# A nanobody against a Micromonosporaceae anti-anti-sigma factor

The surface that the nanobody covers on this anti-anti-sigma factor from Micromonosporaceae is made of two helical stretches and the loops beside them.

Target sequence: MDQGGSAPVFAASAQLDGDHLHVVVHGEVDMATADTMLQTALREPAQRLTLDLRTVSFFDSAAIHAVVQLARRFPGTLTVLPSRQVRRVLEIAGLAGQDWLDRG

Starting nanobody (VHH) sequence: AVQLQASGGGFVQPGGSLRLSCAASGFTGVIFATGWFRQAPGKEREFVSAILSFSGKTYYADSVKGRFTISRDNSKNTVYLQMNSLRAEDTATYYCAASQRVKGLDAEDYDYWGQGTQVTVSS

The target's helices contribute S61, A62, I64, H65 and V68, together with V89, I92 and A93. Its loops add M31, D60, G94 and L95. Numbering runs sequentially along each chain and follows no antibody scheme. All structures and binding outcomes here are computed rather than measured.

Each trial edits the reference, meaning the best design so far, which at first is the starting nanobody.

## Positions in CDR2 and CDR3

Trial 1 makes the edit K57T in CDR2, and predicted affinity stands about level with that of the reference. Neither the starting nanobody nor the variant can be placed reliably on the target, so there are no contacts to compare. The binder keeps K57.

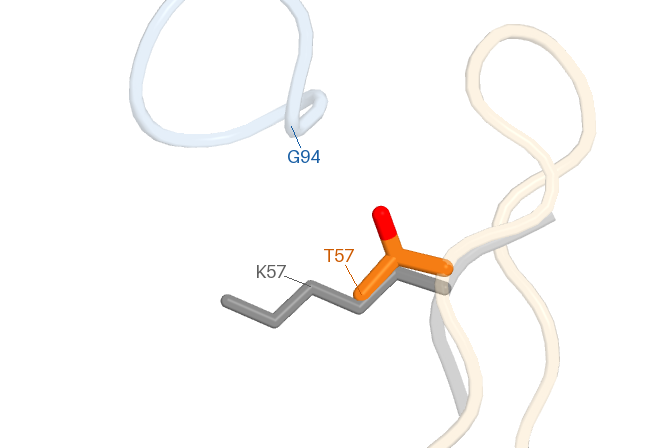
K57T is shown near target G94, with the old side chain in gray, the new one in orange and the target in blue. In every panel, a dashed line is a polar contact in that particular model; the text goes by what most predictions agree on, which may be fewer bonds.

In trial 2, applying Q100T to CDR3 is predicted to make binding go up. The nanobody now takes a defined position, with a backbone hydrogen bond between its T100 and target S61. Threonine is shorter than glutamine and branches close to the main chain, so it may help by holding the loop in a shape that suits this bond. The Q100T variant becomes the reference.

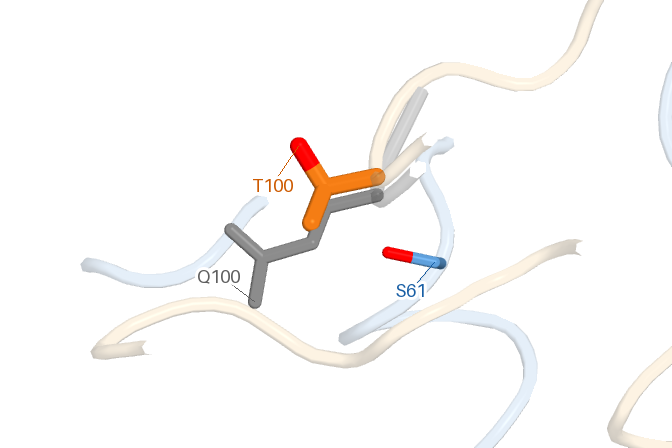
Q100T is shown beside target S61.

Trial 3 tests K103G, also in CDR3. Judged against the reference, the variant's modelled hold on the target is far looser. Binder K103 only grazes target I92, yet with glycine there the complex has no dependable arrangement. So slight a contact does not explain so large a loss, and the edit is set aside.

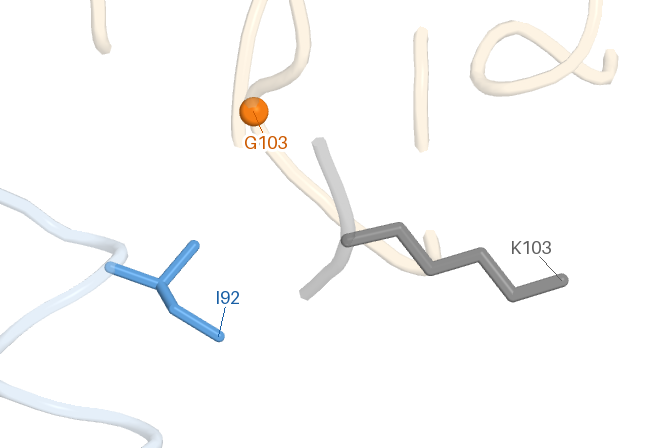
K103G is overlaid on the reference pose near target I92.

## CDR1 and CDR2 along the helices

Trial 4 introduces F32R in CDR1, after which computed affinity stands far below that of the reference. The ring of binder F32 lies against target I92 and A93, whereas the arginine variant finds no clear placement. Both target side chains are nonpolar and probably offer nothing to offset the cost of burying a charge. F32 stays.

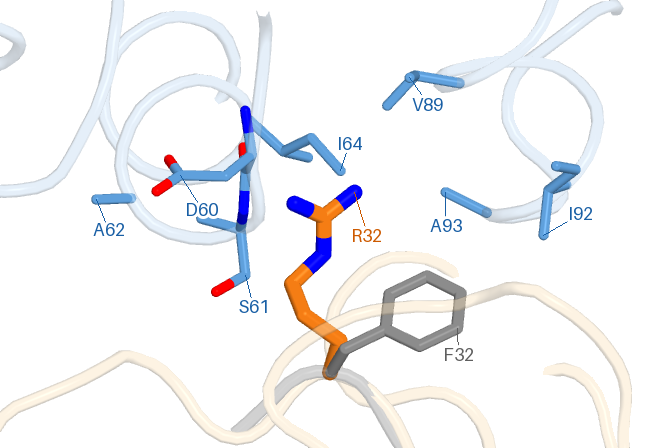
F32R is overlaid on the reference pose among target residues including I64, I92 and A93.

If F54Q is applied to CDR2, as in trial 5, binding is expected to drop steeply. Binder F54 rests on target S61, I64 and H65, and with glutamine the binding geometry becomes uncertain. A broad aromatic ring can cover neighboring turns of a helix, which a flexible, polar amide probably does less well. F54 is retained.

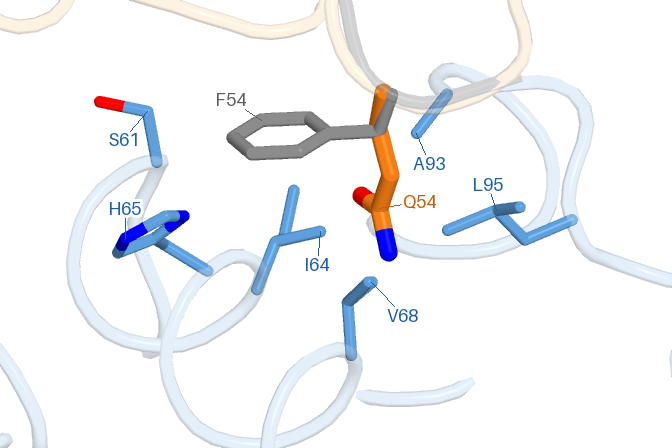
F54Q is overlaid on the reference pose beside target S61, I64, H65 and V68.

Trial 6 makes S55I in CDR2, and the predicted hold is much looser than the reference's. Binder S55 hydrogen-bonds to the backbone of target A93 and fits against target G94 and L95, where the helix gives way to a loop. The variant cannot be positioned with confidence. Isoleucine has no hydroxyl to make that bond and may also be too bulky for the space, so S55 remains.

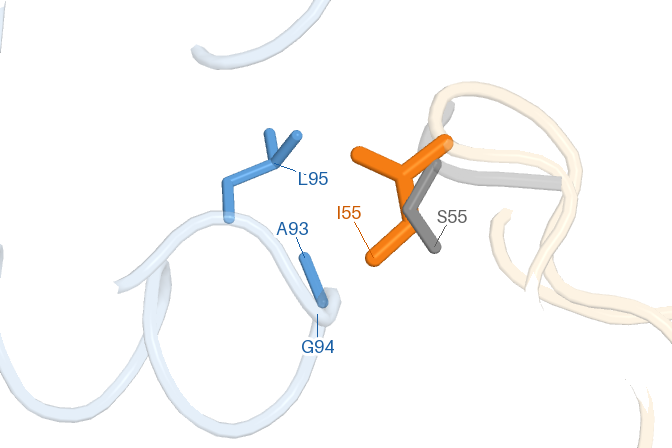
S55I is overlaid on the reference pose next to target A93, G94 and L95.

After L52S, the CDR2 edit of trial 7, modelled affinity falls far below that of the reference. Binder L52 leans on target A93, while the serine variant has no settled position. Leucine plausibly supplies a nonpolar cover for the alanine's methyl group that a small, polar side chain cannot. The reference is unchanged.

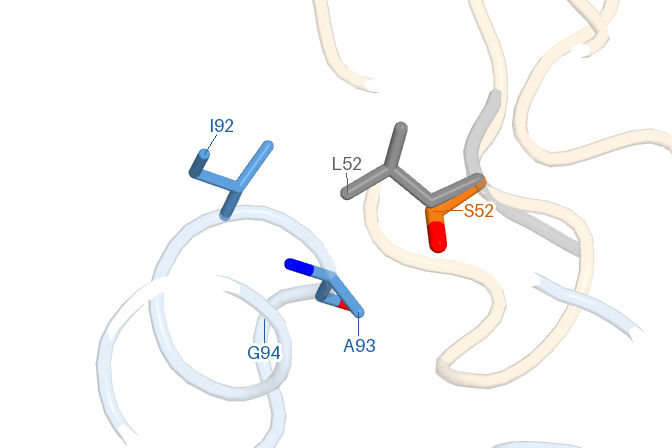
L52S is overlaid on the reference pose near target I92, A93 and G94.

Trial 8 applies V30L to CDR1, and binding is predicted to go down. Binder V30 makes a backbone hydrogen bond to target S61 and nestles against both that residue and target H65. With leucine, the placement of the nanobody is in doubt. Both side chains are nonpolar, so the likely difficulty is leucine's extra length or different shape. The edit is dropped.

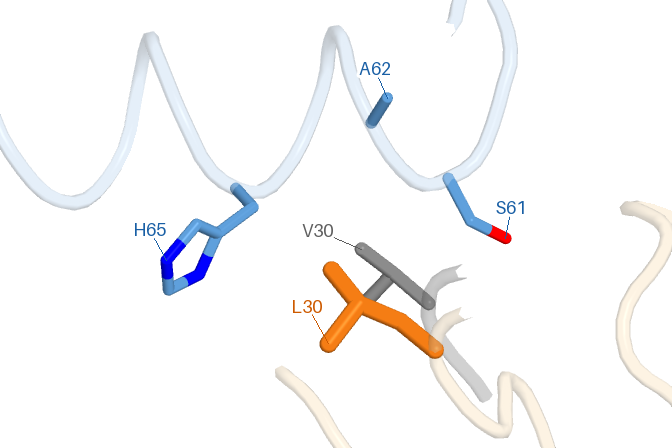
V30L is shown beside target S61, A62 and H65.

## Across the binding loops

Trial 9 combines G29N/V30S/K103G, and the variant's computed hold is firmer than that of the reference. Where binder G29 only brushes target M31, N29 lies against it and hydrogen-bonds to target S61. Binder S30 keeps valine's backbone bond and packing with target S61, and trades packing on target H65 for a hydrogen bond. Binder G103 skims target I92 much as lysine does, and binder F32 gains contact with target I64.

Since K103G alone ranks far worse, the CDR1 pair appears to offset or remove its cost, perhaps through the new hydrogen bonds. The trial does not separate G29N from V30S. All three edits pass into the new reference.

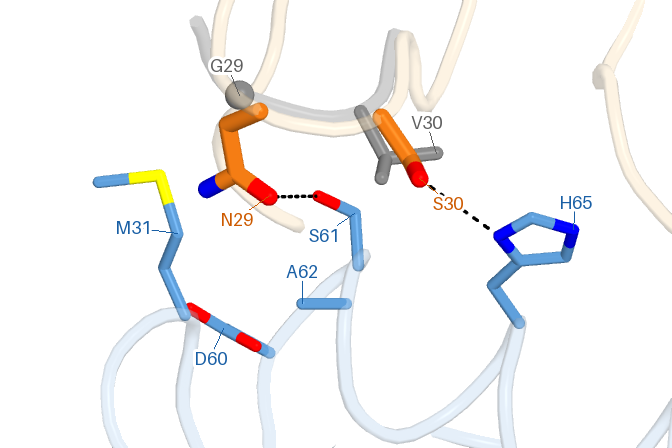
G29N and V30S are shown with target M31, D60, S61, A62 and H65.

In trial 10, predicted affinity after N29S/L52E/A107P stands far below that of the reference. The variant has no reliable placement. In the reference, binder N29 engages target M31 and S61, binder L52 covers target A93, and binder A107 in CDR3 makes no lasting contact. A shorter side chain at 29, a charge at 52 or a stiffening proline at 107 could each contribute. None is kept.

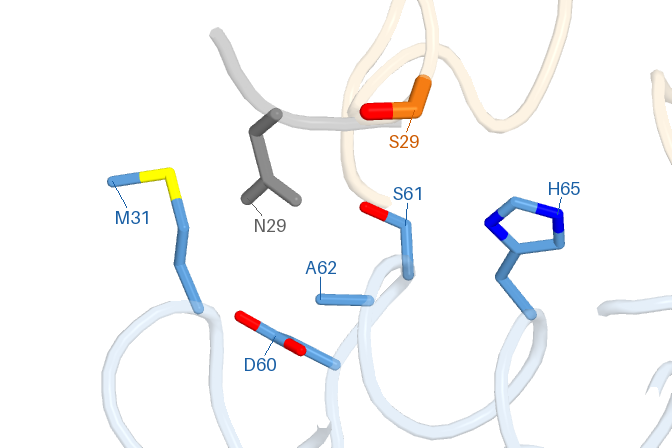
N29S is overlaid on the reference pose among target residues including M31, S61 and H65.

If N29Y/L52F/F54S is applied, as in trial 11, binding is expected to fall sharply. No trustworthy complex emerges. The edits put large rings where the binder's asparagine meets target M31 and S61 and its leucine meets target A93, while removing the ring that covers target S61, I64 and H65. Crowding and lost packing are both plausible, but their shares are unknown. The reference stands.

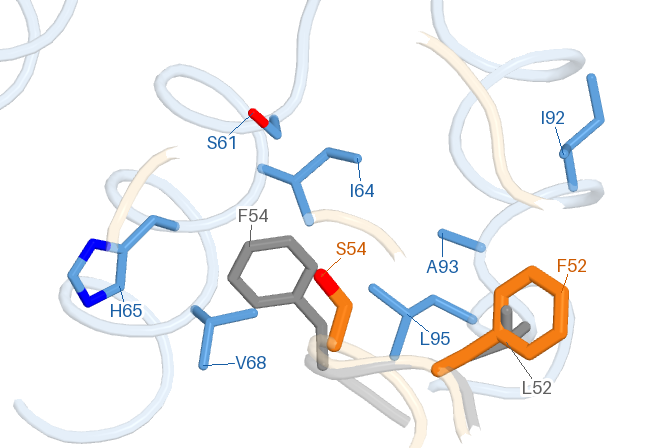
L52F and F54S are overlaid on the reference pose among target residues including I64, H65 and A93.

## Along CDR3

Trial 12 tests S99T. Judged against the reference, this variant has a firmer predicted hold. Neither serine nor threonine at binder position 99 touches the target consistently, so contacts do not account for the gain. The added methyl group might steady the loop from within. S99T is carried forward in the new reference.

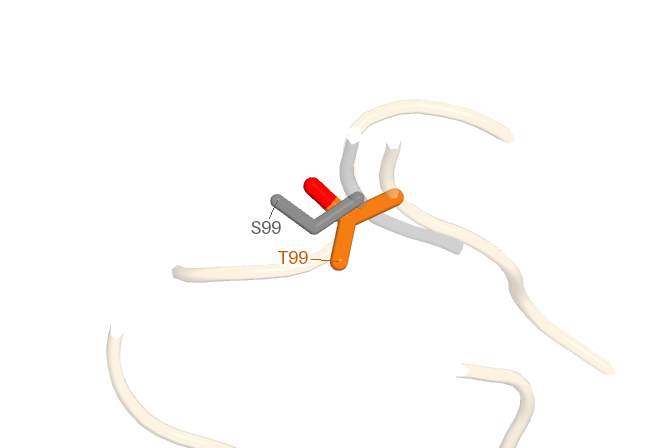
S99T is shown with no target residue close enough to be drawn.

Trial 13 makes V102K, leaving computed affinity far below that of the reference. Binder V102 sits against target D60, V89 and I92, and the lysine variant has no well-defined position. Although lysine could in principle pair with target D60, the other two neighbors are hydrophobic and probably suit a compact, uncharged side chain. V102 stays.

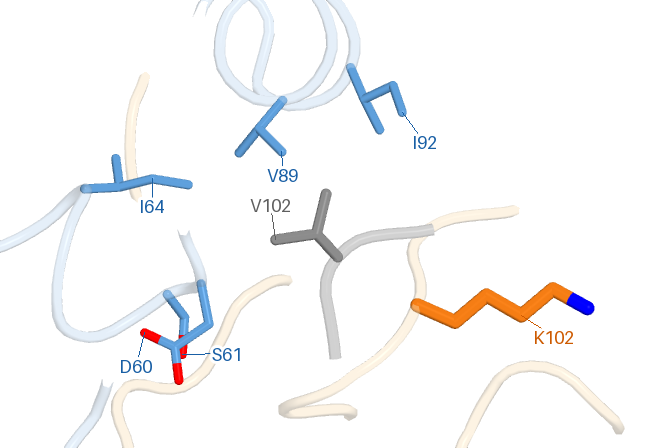
V102K is overlaid on the reference pose among target residues including D60, V89 and I92.

## Around target S61 and A93

With S30N applied to CDR1 in trial 14, modelled binding goes down by a wide margin. Binder N30 keeps the backbone hydrogen bond to target S61, but its packing shifts to target A62 and the hydrogen bond to target H65 disappears. Its neighbor N29 gives up target M31 and the bond to target S61, resting on target H65 instead. Binder S55 also loses touch with target L95.

Together with V30L, this suggests that position 30 has little room for a longer side chain, whether polar or nonpolar. S30 is retained.

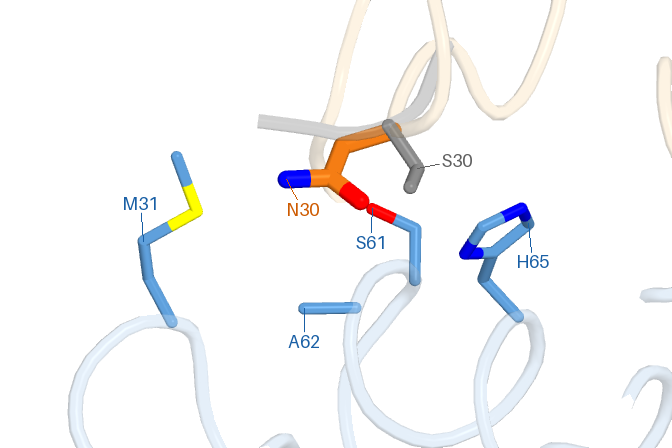
S30N is shown with target M31, S61, A62 and H65.

Trial 15 introduces L52N in CDR2, and the variant's expected hold is far looser than the reference's. Binder N52 still meets target A93, but CDR1 loses the hydrogen bonds from N29 to target S61 and from S30 to target H65. An amide is probably a poor partner for alanine and may shift how the whole nanobody sits. As with L52S, a polar replacement ranks far below leucine, and L52 stays.

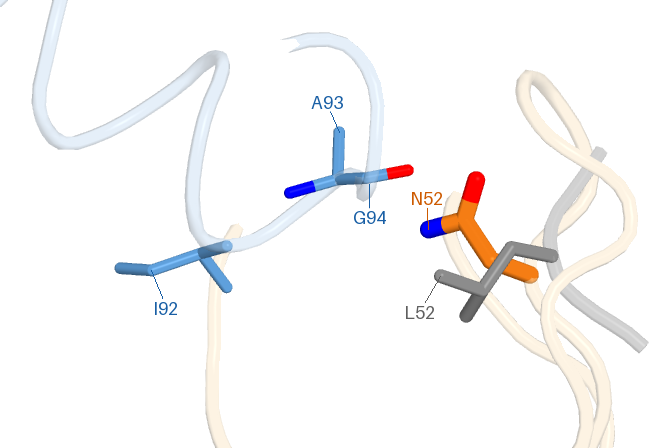
L52N is shown near target I92, A93 and G94.

Trial 16 makes N29S alone, and predicted affinity stands below that of the reference. Binder S29 only just reaches target M31 and lacks asparagine's hydrogen bond to target S61, presumably because it is too short. The loss is smaller than in trial 10, suggesting that L52E, A107P or both add to the damage there, although the references differ by S99T. N29 is kept.

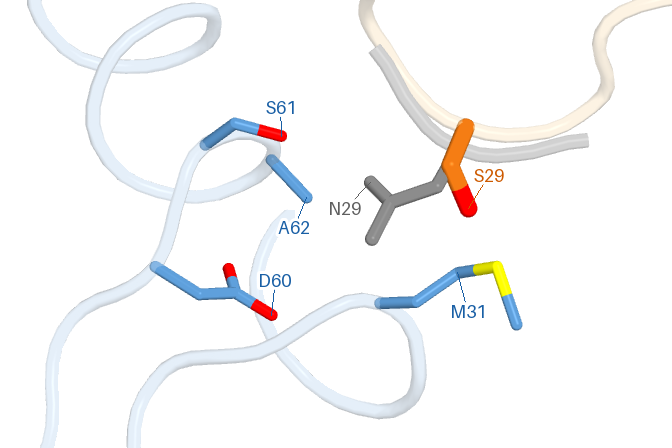
N29S is shown with target M31, D60, S61 and A62.

## The whole interface

The best design overall is the trial 12 variant, which carries G29N/V30S/S99T/Q100T/K103G. It is predicted to bind far better than the starting nanobody, and its interface is modelled with confidence.

Final sequence: AVQLQASGGGFVQPGGSLRLSCAASGFTNSIFATGWFRQAPGKEREFVSAILSFSGKTYYADSVKGRFTISRDNSKNTVYLQMNSLRAEDTATYYCAATTRVGGLDAEDYDYWGQGTQVTVSS

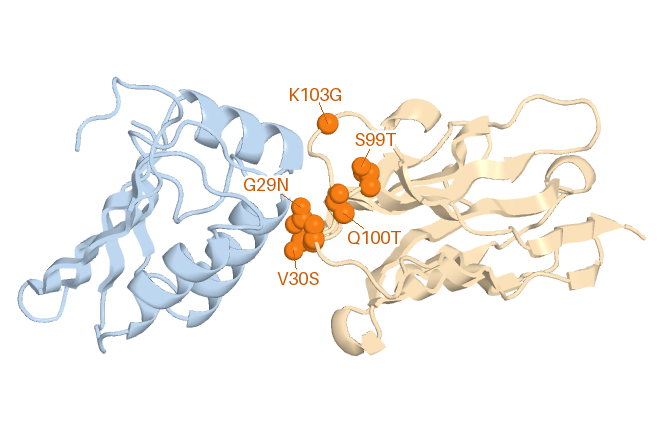
The final complex is shown with the target in pale blue, the binder in pale orange and the side chains that differ from the start as orange spheres.

The predictions favor a binder that gathers hydrogen bonds around target S61. Asparagine at binder position 29 reaches both that serine and target M31. A small serine at 30 makes a backbone bond to target S61 and also bonds to target H65, while threonine at 100 adds another backbone bond to target S61. In CDR2, serine at 55 bonds to the backbone of target A93.

The favored packing comes from hydrophobic side chains: binder F32 on target I92 and A93, binder L52 on target A93, binder F54 across target S61, I64, H65 and V68, and binder V102 against target D60, V89 and I92. Threonine is also preferred to serine at binder position 99, despite making no steady contact.

On the binder, the predictions argue against positive charge at 32 or 102, polar replacements at 52 or 54, extra bulk at 30 or 55, and shortening N29 to serine. Glycine at 103 depends on its context, ranking well here only in the company of N29 and S30.